Biochemist: The target is a eukaryotic peptidyl-tRNA hydrolase, an enzyme that frees tRNA from unfinished peptides.

Target sequence: MNRLRAGILEECKLVLVVRTDLKMDKGKIAAQCSHATLACYKAMQKQNPSLLQHWERYGQTKVALKISTEEEMLALERRAKSAGLCARSILDAGRTQIAAGSRTVLGIGPGPVKLVDQITGHLKLL

Starting minibinder, 65 residues: SDEDDSEEVREFKRSIRRAIRYGTHLTPEQLNFRISDVRKTNLSDKDKKRMIDFLRKVIKKVRAQ

Computed backbone of the complex, before any changes:
Amino acid sequence: MNRLRAGILEECKLVLVVRTDLKMDKGKIAAQCSHATLACYKAMQKQNPSLLQHWERYGQTKVALKISTEEEMLALERRAKSAGLCARSILDAGRTQIAAGSRTVLGIGPGPVKLVDQITGHLKLL
Amino acid sequence: SDEDDSEEVREFKRSIRRAIRYGTHLTPEQLNFRISDVRKTNLSDKDKKRMIDFLRKVIKKVRAQ
């Protein structure tokens, strides 16, 4: 079993990567990040409940980052999954502001900060 | 004194300060889980005491908000 584990004191985080080129307003960003958080939470409940519990007990640290293209987002998702991290993209329903099916937010983790940083450490804060 | 902290203690304090800066909701309950985990490590008694003292200061600060 090659599931990710956190050390006894190891910090974990959930990263939310937001497409700023889509020009979503603050309320839309908040809703899409909420969808990504829940998607990652539900996936982790099945895939790695002990790591999820560790992150949750330590305060559920979340960090919002930004990128400007779908291509970058897809590359991040692939790299995160290759490293063994949970990653989930949110596709917008197309009700307001942006086209249906747009990838709005990528959730990565929760997982060990050092591993998550290998994937996302070069990105700027939202 | 922070000047005498081992690198392990210094990194631990940095990680907690970083979590606070990110706006993580660190409750006394969640910080007490960290205290329990510190006690379970194989770190020196000196390092454990310094980490626990630091966490208790954070708990006090959170409760004062």

Where does the binder sit?

Structural biologist: Against the target's loop residues Ile8, Leu9 and Glu11, and a stretch running from helical Arg57 and Tyr58 through a loop to Val63 in a strand. All structures and outcomes here are computed predictions, untested by experiment.

Biochemist: Each candidate is compared with its parent, the best design so far. What about glutamine in place of the binder's Tyr22 and valine in place of Asp37?

Structural biologist: Tyr22, in the first helix, rests on the target's Thr61 and Val63; Asp37, in the second, touches Ile8 and hydrogen-bonds to Tyr58. Predicted affinity decreases. Gln22 reaches only Val63, while Val37 meets Ile8 and Leu9 but cannot form the hydrogen bond. Either loss could be responsible.

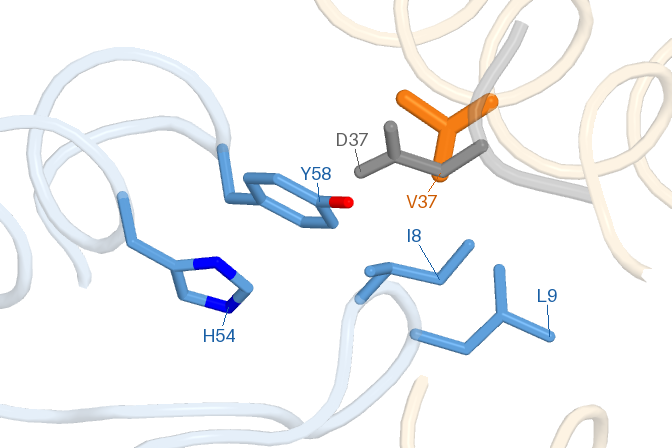
Valine in place of Asp37 near the target's Ile8, Leu9 and Tyr58, with the old side chain gray, the new one orange and target residues blue. Here and below, any dashes link polar atoms that lie close in one sampled model; the text counts only contacts that most of the models share.

Biochemist: And tryptophan in place of Gln30, with arginine in place of Lys40?

Structural biologist: From the second helix, Gln30 contacts the target's Arg57 and Gly59, and Lys40 contacts Ile8. The pair is expected to reduce affinity. Trp30 hydrogen-bonds to the Arg57 backbone and leans on Tyr58, but Arg40 only grazes Ile8. Polar links also rearrange, with the binder's Arg34 losing its salt bridge to the target's Glu11, which may contribute.

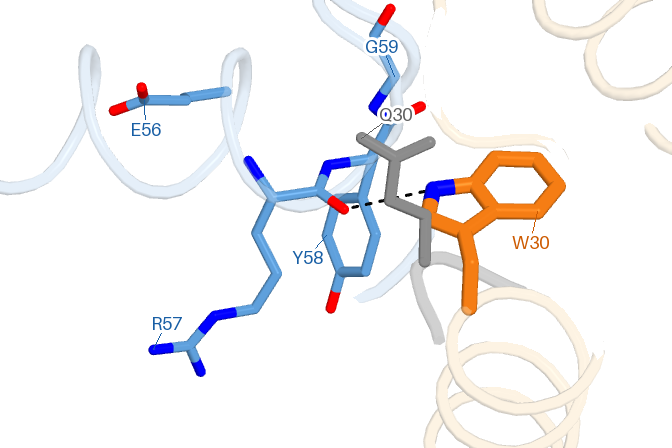
Tryptophan in place of Gln30, with the target's Glu56 through Gly59.

Biochemist: Histidine in place of Arg34 and valine in place of Met51?

Structural biologist: Besides that salt bridge, Arg34 lies against the target's Tyr58 and hydrogen-bonds to its backbone. Met51, in the third helix, just brushes Leu9. Predicted affinity decreases sharply, and the binder's placement becomes too uncertain to read contacts. Shorter, mostly neutral histidine probably cannot do arginine's job, though Val51 may share the blame.

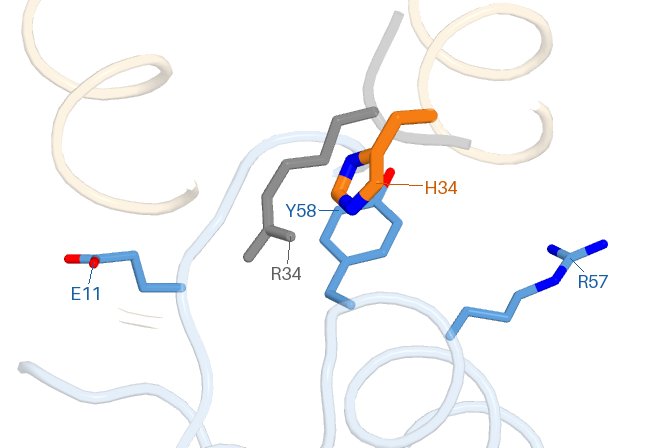
Histidine in place of Arg34, with the target's Glu11, Arg57 and Tyr58.

Biochemist: What does glycine in place of Ser15 do?

Structural biologist: Ser15, in the first helix, sits against the target's Glu11. The replacement is expected to enhance affinity, so this candidate becomes the parent. Gly15 hardly reaches Glu11, and the binder's Asp37 loses some contact with Tyr58. The contacts don't explain the gain.

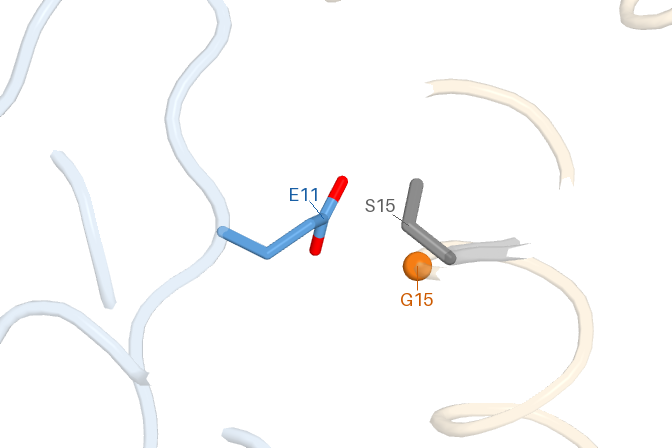
Glycine in place of Ser15, beside the target's Glu11.

Biochemist: Glycine in place of Asp4, together with phenylalanine in place of Leu26?

Structural biologist: Both are loop positions: Asp4 has no lasting target contact, and Leu26 skims the target's Tyr58 and Gly59. Predicted affinity increases, and both replacements carry forward. Phe26 settles onto those residues, and the binder's Gln30 gains a hydrogen bond to the Glu56 backbone. A flat ring plausibly covers this surface better, although Gly4, still unengaged, could contribute.

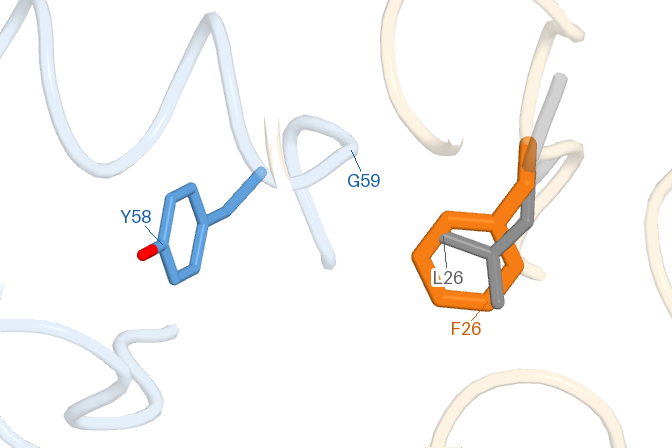
Phenylalanine in place of Leu26, with the target's Tyr58 and Gly59.

Biochemist: How about asparagine in place of Asp37 and serine in place of Thr41?

Structural biologist: Asp37 holds the target's Ile8 and Tyr58, while Thr41, in a loop, covers Ile8 and Leu9. This candidate is expected to reduce affinity greatly. Asn37 keeps the Tyr58 hydrogen bond and adds one to the Ile8 backbone, but Ser41 touches only Leu9, which the binder's Phe12 leaves. The missing charge or the missing methyl group might matter.

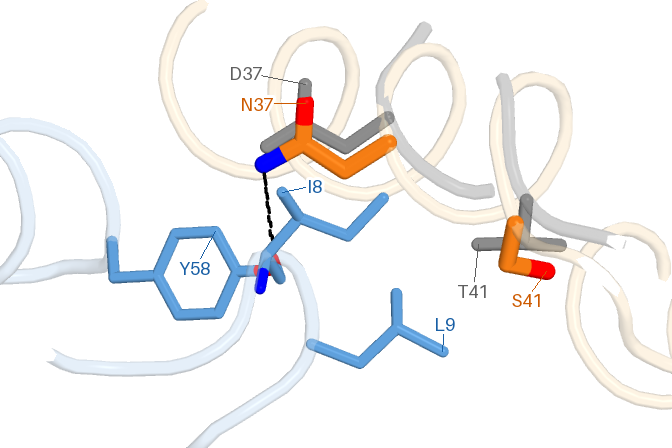
Asparagine in place of Asp37 and serine in place of Thr41, with the target's Ile8, Leu9 and Tyr58.

Biochemist: Aspartate in place of Thr24?

Structural biologist: From the loop after the first helix, Thr24 touches the target's Gly59 and hydrogen-bonds to Thr61. There is a large decrease in predicted affinity. Asp24 still bonds to Thr61 but leaves Gly59, and the binder's Phe12 and Thr41 lose Leu9 and Ile8, respectively. Partly burying a negative charge here may be costly.

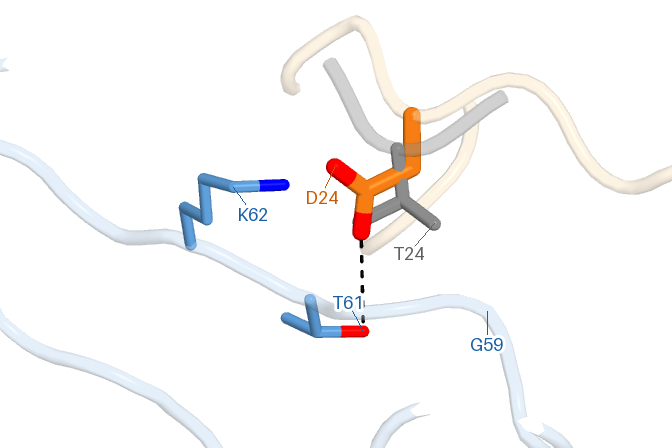
Aspartate in place of Thr24, with the target's Gly59, Thr61 and Lys62.

Biochemist: And asparagine in place of Thr24, with histidine in place of Ala19?

Structural biologist: Thr24 has the same contacts as before; Ala19, in the first helix, scarcely reaches the target's Thr61. Predicted affinity increases, giving a new parent. His19 contacts Gly59 and Thr61 and hydrogen-bonds to the latter, while Asn24 rests on Thr61 and bonds to the Lys62 backbone. The binder's Phe26 gives up Tyr58. These polar groups seem to suit the target's exposed hydrogen-bonding partners, but their contributions cannot be separated.

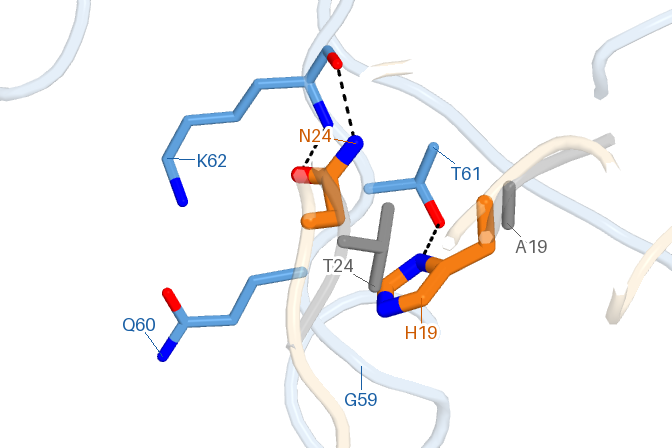
Asparagine in place of Thr24 and histidine in place of Ala19, with the target's Gly59 through Lys62.

Biochemist: Glutamate in place of the binder's Val58?

Structural biologist: That third-helix residue makes no regular contact with the target. Predicted affinity is about unchanged, and the parent stays. The glutamate finds no partner either, which probably explains it.

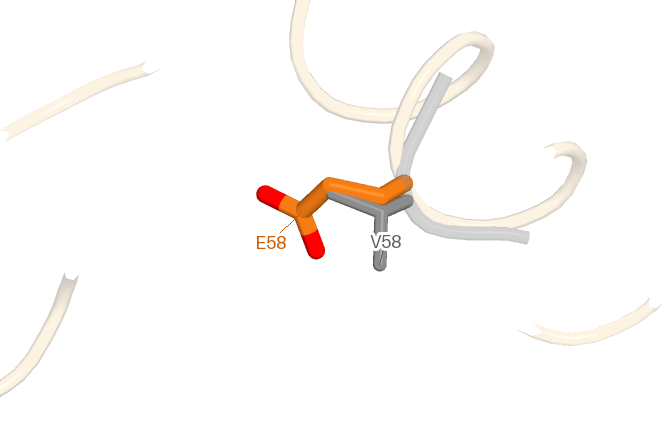
Glutamate in place of the binder's Val58, with no target residue close enough to draw.

Biochemist: What about tyrosine in place of Arg34 and leucine in place of Lys40?

Structural biologist: Arg34 links the target's Glu11 and Tyr58, and Lys40 lies along Ile8. Together these are expected to reduce affinity substantially. Tyr34 touches Leu9 and Tyr58 but makes neither of arginine's polar links, and Leu40 barely meets Ile8. The binder's Arg18 pairs with Glu11, apparently without compensating. As with histidine, losing arginine is a likely cause, though not an isolated one.

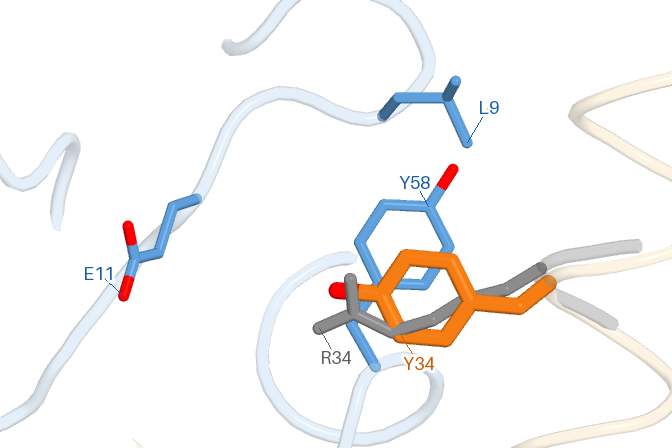
Tyrosine in place of Arg34, with the target's Leu9, Glu11 and Tyr58.

Biochemist: Alanine in place of the binder's Glu3 and glutamate in place of its Lys57?

Structural biologist: Neither the loop glutamate nor the third-helix lysine engages the target consistently. Predicted affinity holds roughly level, so neither replacement is kept. The new residues also stay clear, suggesting these charges matter little.

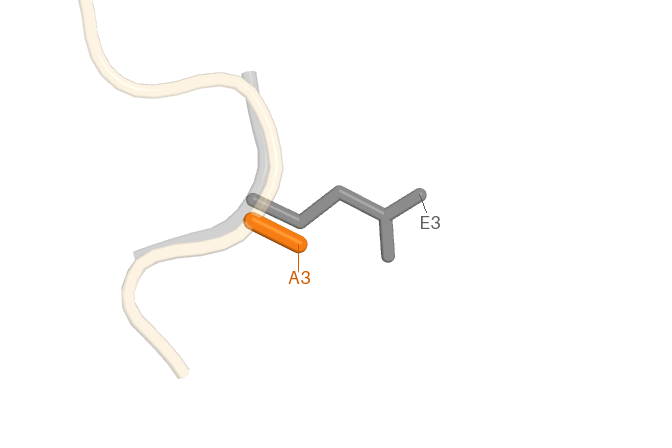
Alanine in place of Glu3, with no target residue near enough to show.

Biochemist: Leucine in place of Phe12 and valine in place of Ile16?

Structural biologist: In the first helix, Phe12 contacts the target's Leu9, while Ile16 has no stable partner. Little change in affinity is expected, and the parent stands. Leu12 still meets Leu9, and Val16 brushes Glu11. A nonaromatic hydrophobic side chain seems adequate at position 12.

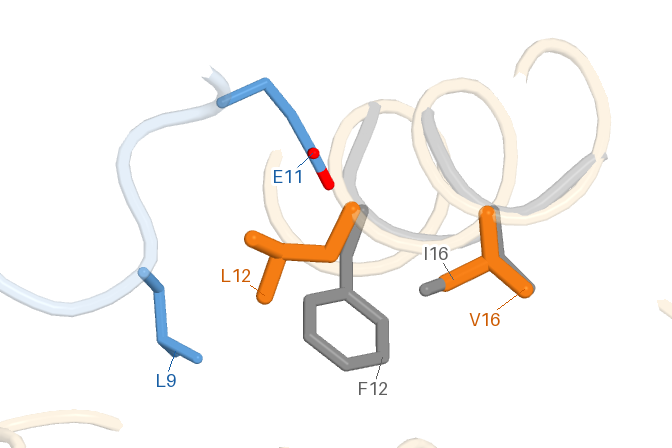
Leucine in place of Phe12 and valine in place of Ile16, with the target's Leu9 and Glu11.

Biochemist: Aspartate in place of Arg14?

Structural biologist: Arg14 is in the same helix but doesn't hold on to the target. Predicted affinity stays much the same, as does the parent. Asp14 is equally uninvolved, presumably why the charge reversal is tolerated.

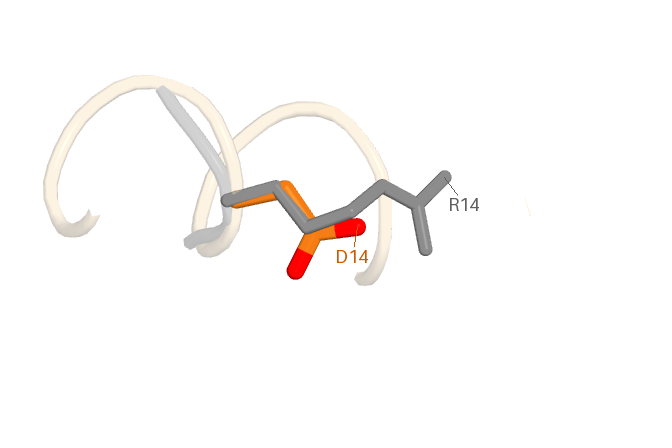
Aspartate in place of Arg14, with no target residue within drawing range.

Biochemist: Tryptophan in place of Phe33, plus glutamate in place of Asp37?

Structural biologist: Phe33, in the second helix, lies on the target's Arg57 and Tyr58; Asp37 touches Ile8 and Tyr58, hydrogen-bonding to the tyrosine. Predicted affinity decreases markedly. Both new residues keep those neighbors, but Glu37 lacks the hydrogen bond. Its extra length may misplace the carboxylate, or Trp33 may be too bulky.

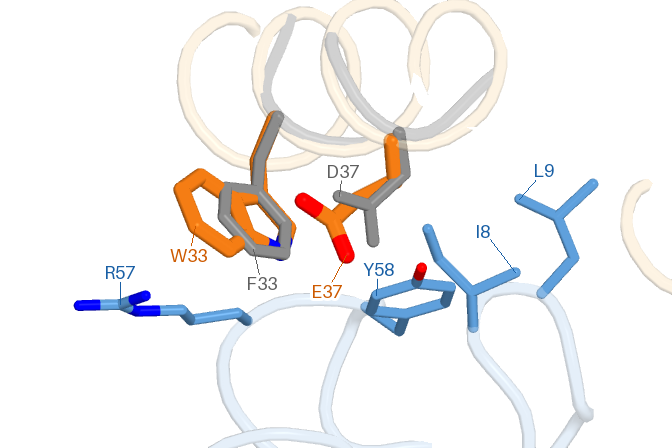
Glutamate in place of Asp37 and tryptophan in place of Phe33, with the target's Ile8, Leu9, Arg57 and Tyr58.

Biochemist: Threonine in place of Asp37, with leucine in place of Phe12?

Structural biologist: Again, Asp37 engages the target's Ile8 and Tyr58, and Phe12 its Leu9. The combination is expected to reduce affinity considerably. Leu12 keeps its contact; Thr37 retains the hydrogen bond and adds Leu9, while the binder's Lys40 loses Ile8. Since Leu12 was tolerated alongside Val16, threonine is the likelier cause. Position 37 may need aspartate's charge and short reach together.

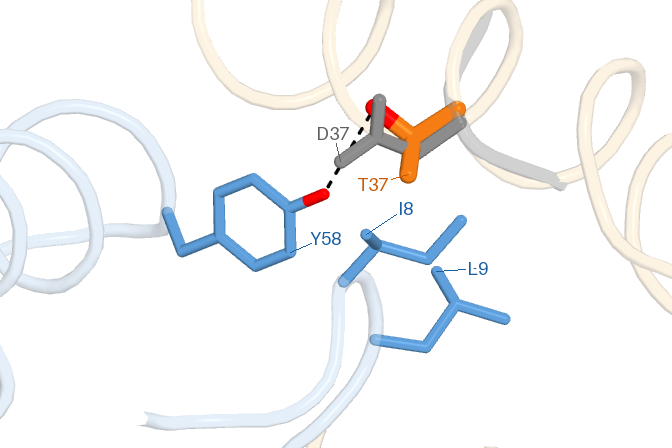
Threonine in place of Asp37, with the target's Ile8, Leu9 and Tyr58.

Biochemist: Tyrosine in place of Val38?

Structural biologist: Val38, in the second helix, nestles against the target's Leu9. Predicted affinity decreases steeply. Tyr38 spreads over Ile8, Leu9 and Tyr58, but the binder's His19 loses Gly59 and its hydrogen bond to Thr61, and Lys40 leaves Ile8. The ring probably pushes the binder out of position.

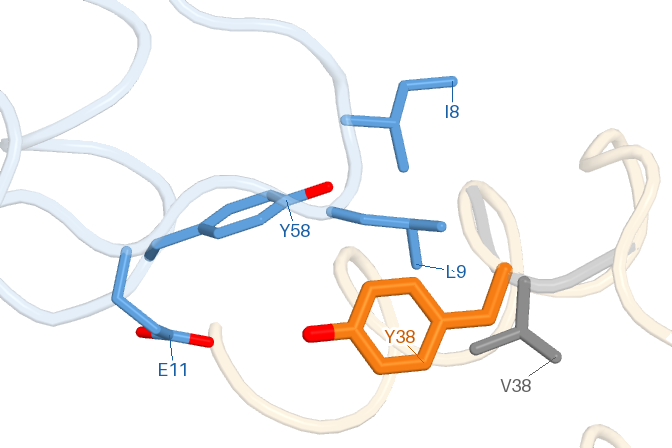
Tyrosine in place of Val38, with the target's Ile8, Leu9, Glu11 and Tyr58.

Biochemist: And tryptophan in place of Val38?

Structural biologist: Valine's partner is again the target's Leu9, and the replacement is expected to reduce affinity by a wide margin. Trp38 keeps that contact and the binder's Asp37 gains a salt bridge to Arg57, but His19 suffers the same losses and Gln30 no longer bonds to Glu56. Both aromatics point to limited room here.

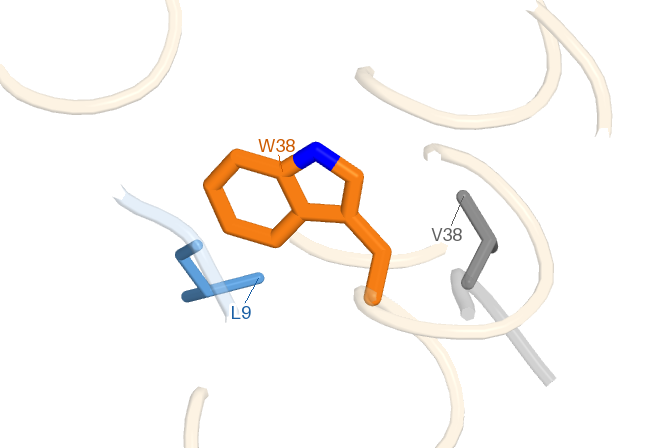
Tryptophan in place of Val38, beside the target's Leu9.

Biochemist: Which design is best overall?

Structural biologist: The one combining Gly4, Gly15, His19, Asn24 and Phe26. Its predicted affinity is far above the starting design's, and its interface is modelled with confidence.

Final sequence: SDEGDSEEVREFKRGIRRHIRYGNHFTPEQLNFRISDVRKTNLSDKDKKRMIDFLRKVIKKVRAQ

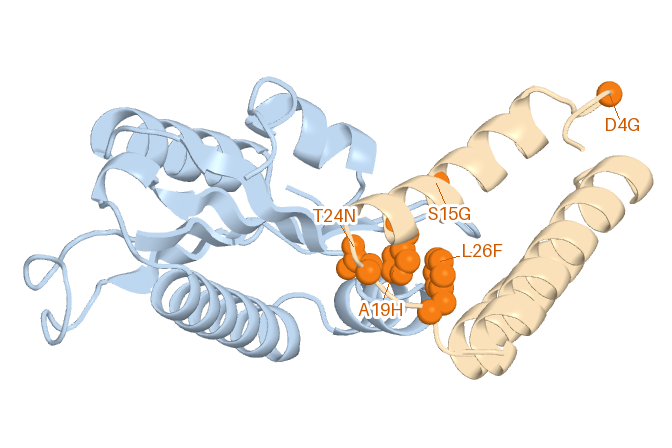
The final complex, with the target pale blue, the binder pale orange and side chains differing from the start as orange spheres.

Biochemist: So what does this target want from a binder?

Structural biologist: At the target's Ile8 and Leu9, the predictions favor a compact Val38, flanked by Thr41, Lys40 and phenylalanine or leucine at 12. They favor Arg34 linking the target's Glu11 and Tyr58, and Asp37 hydrogen-bonding to that tyrosine, although neither was replaced alone.

Along the target's Glu56 to Val63, they favor the rings of the binder's Tyr22, Phe26 and Phe33, with Gln30, His19 and Asn24 supplying hydrogen bonds. Glycine is preferred to serine at binder position 15, for unclear reasons. They argue against large aromatics at 38, aspartate at 24 and giving up Arg34 or Asp37, while changing charges away from the interface offers little.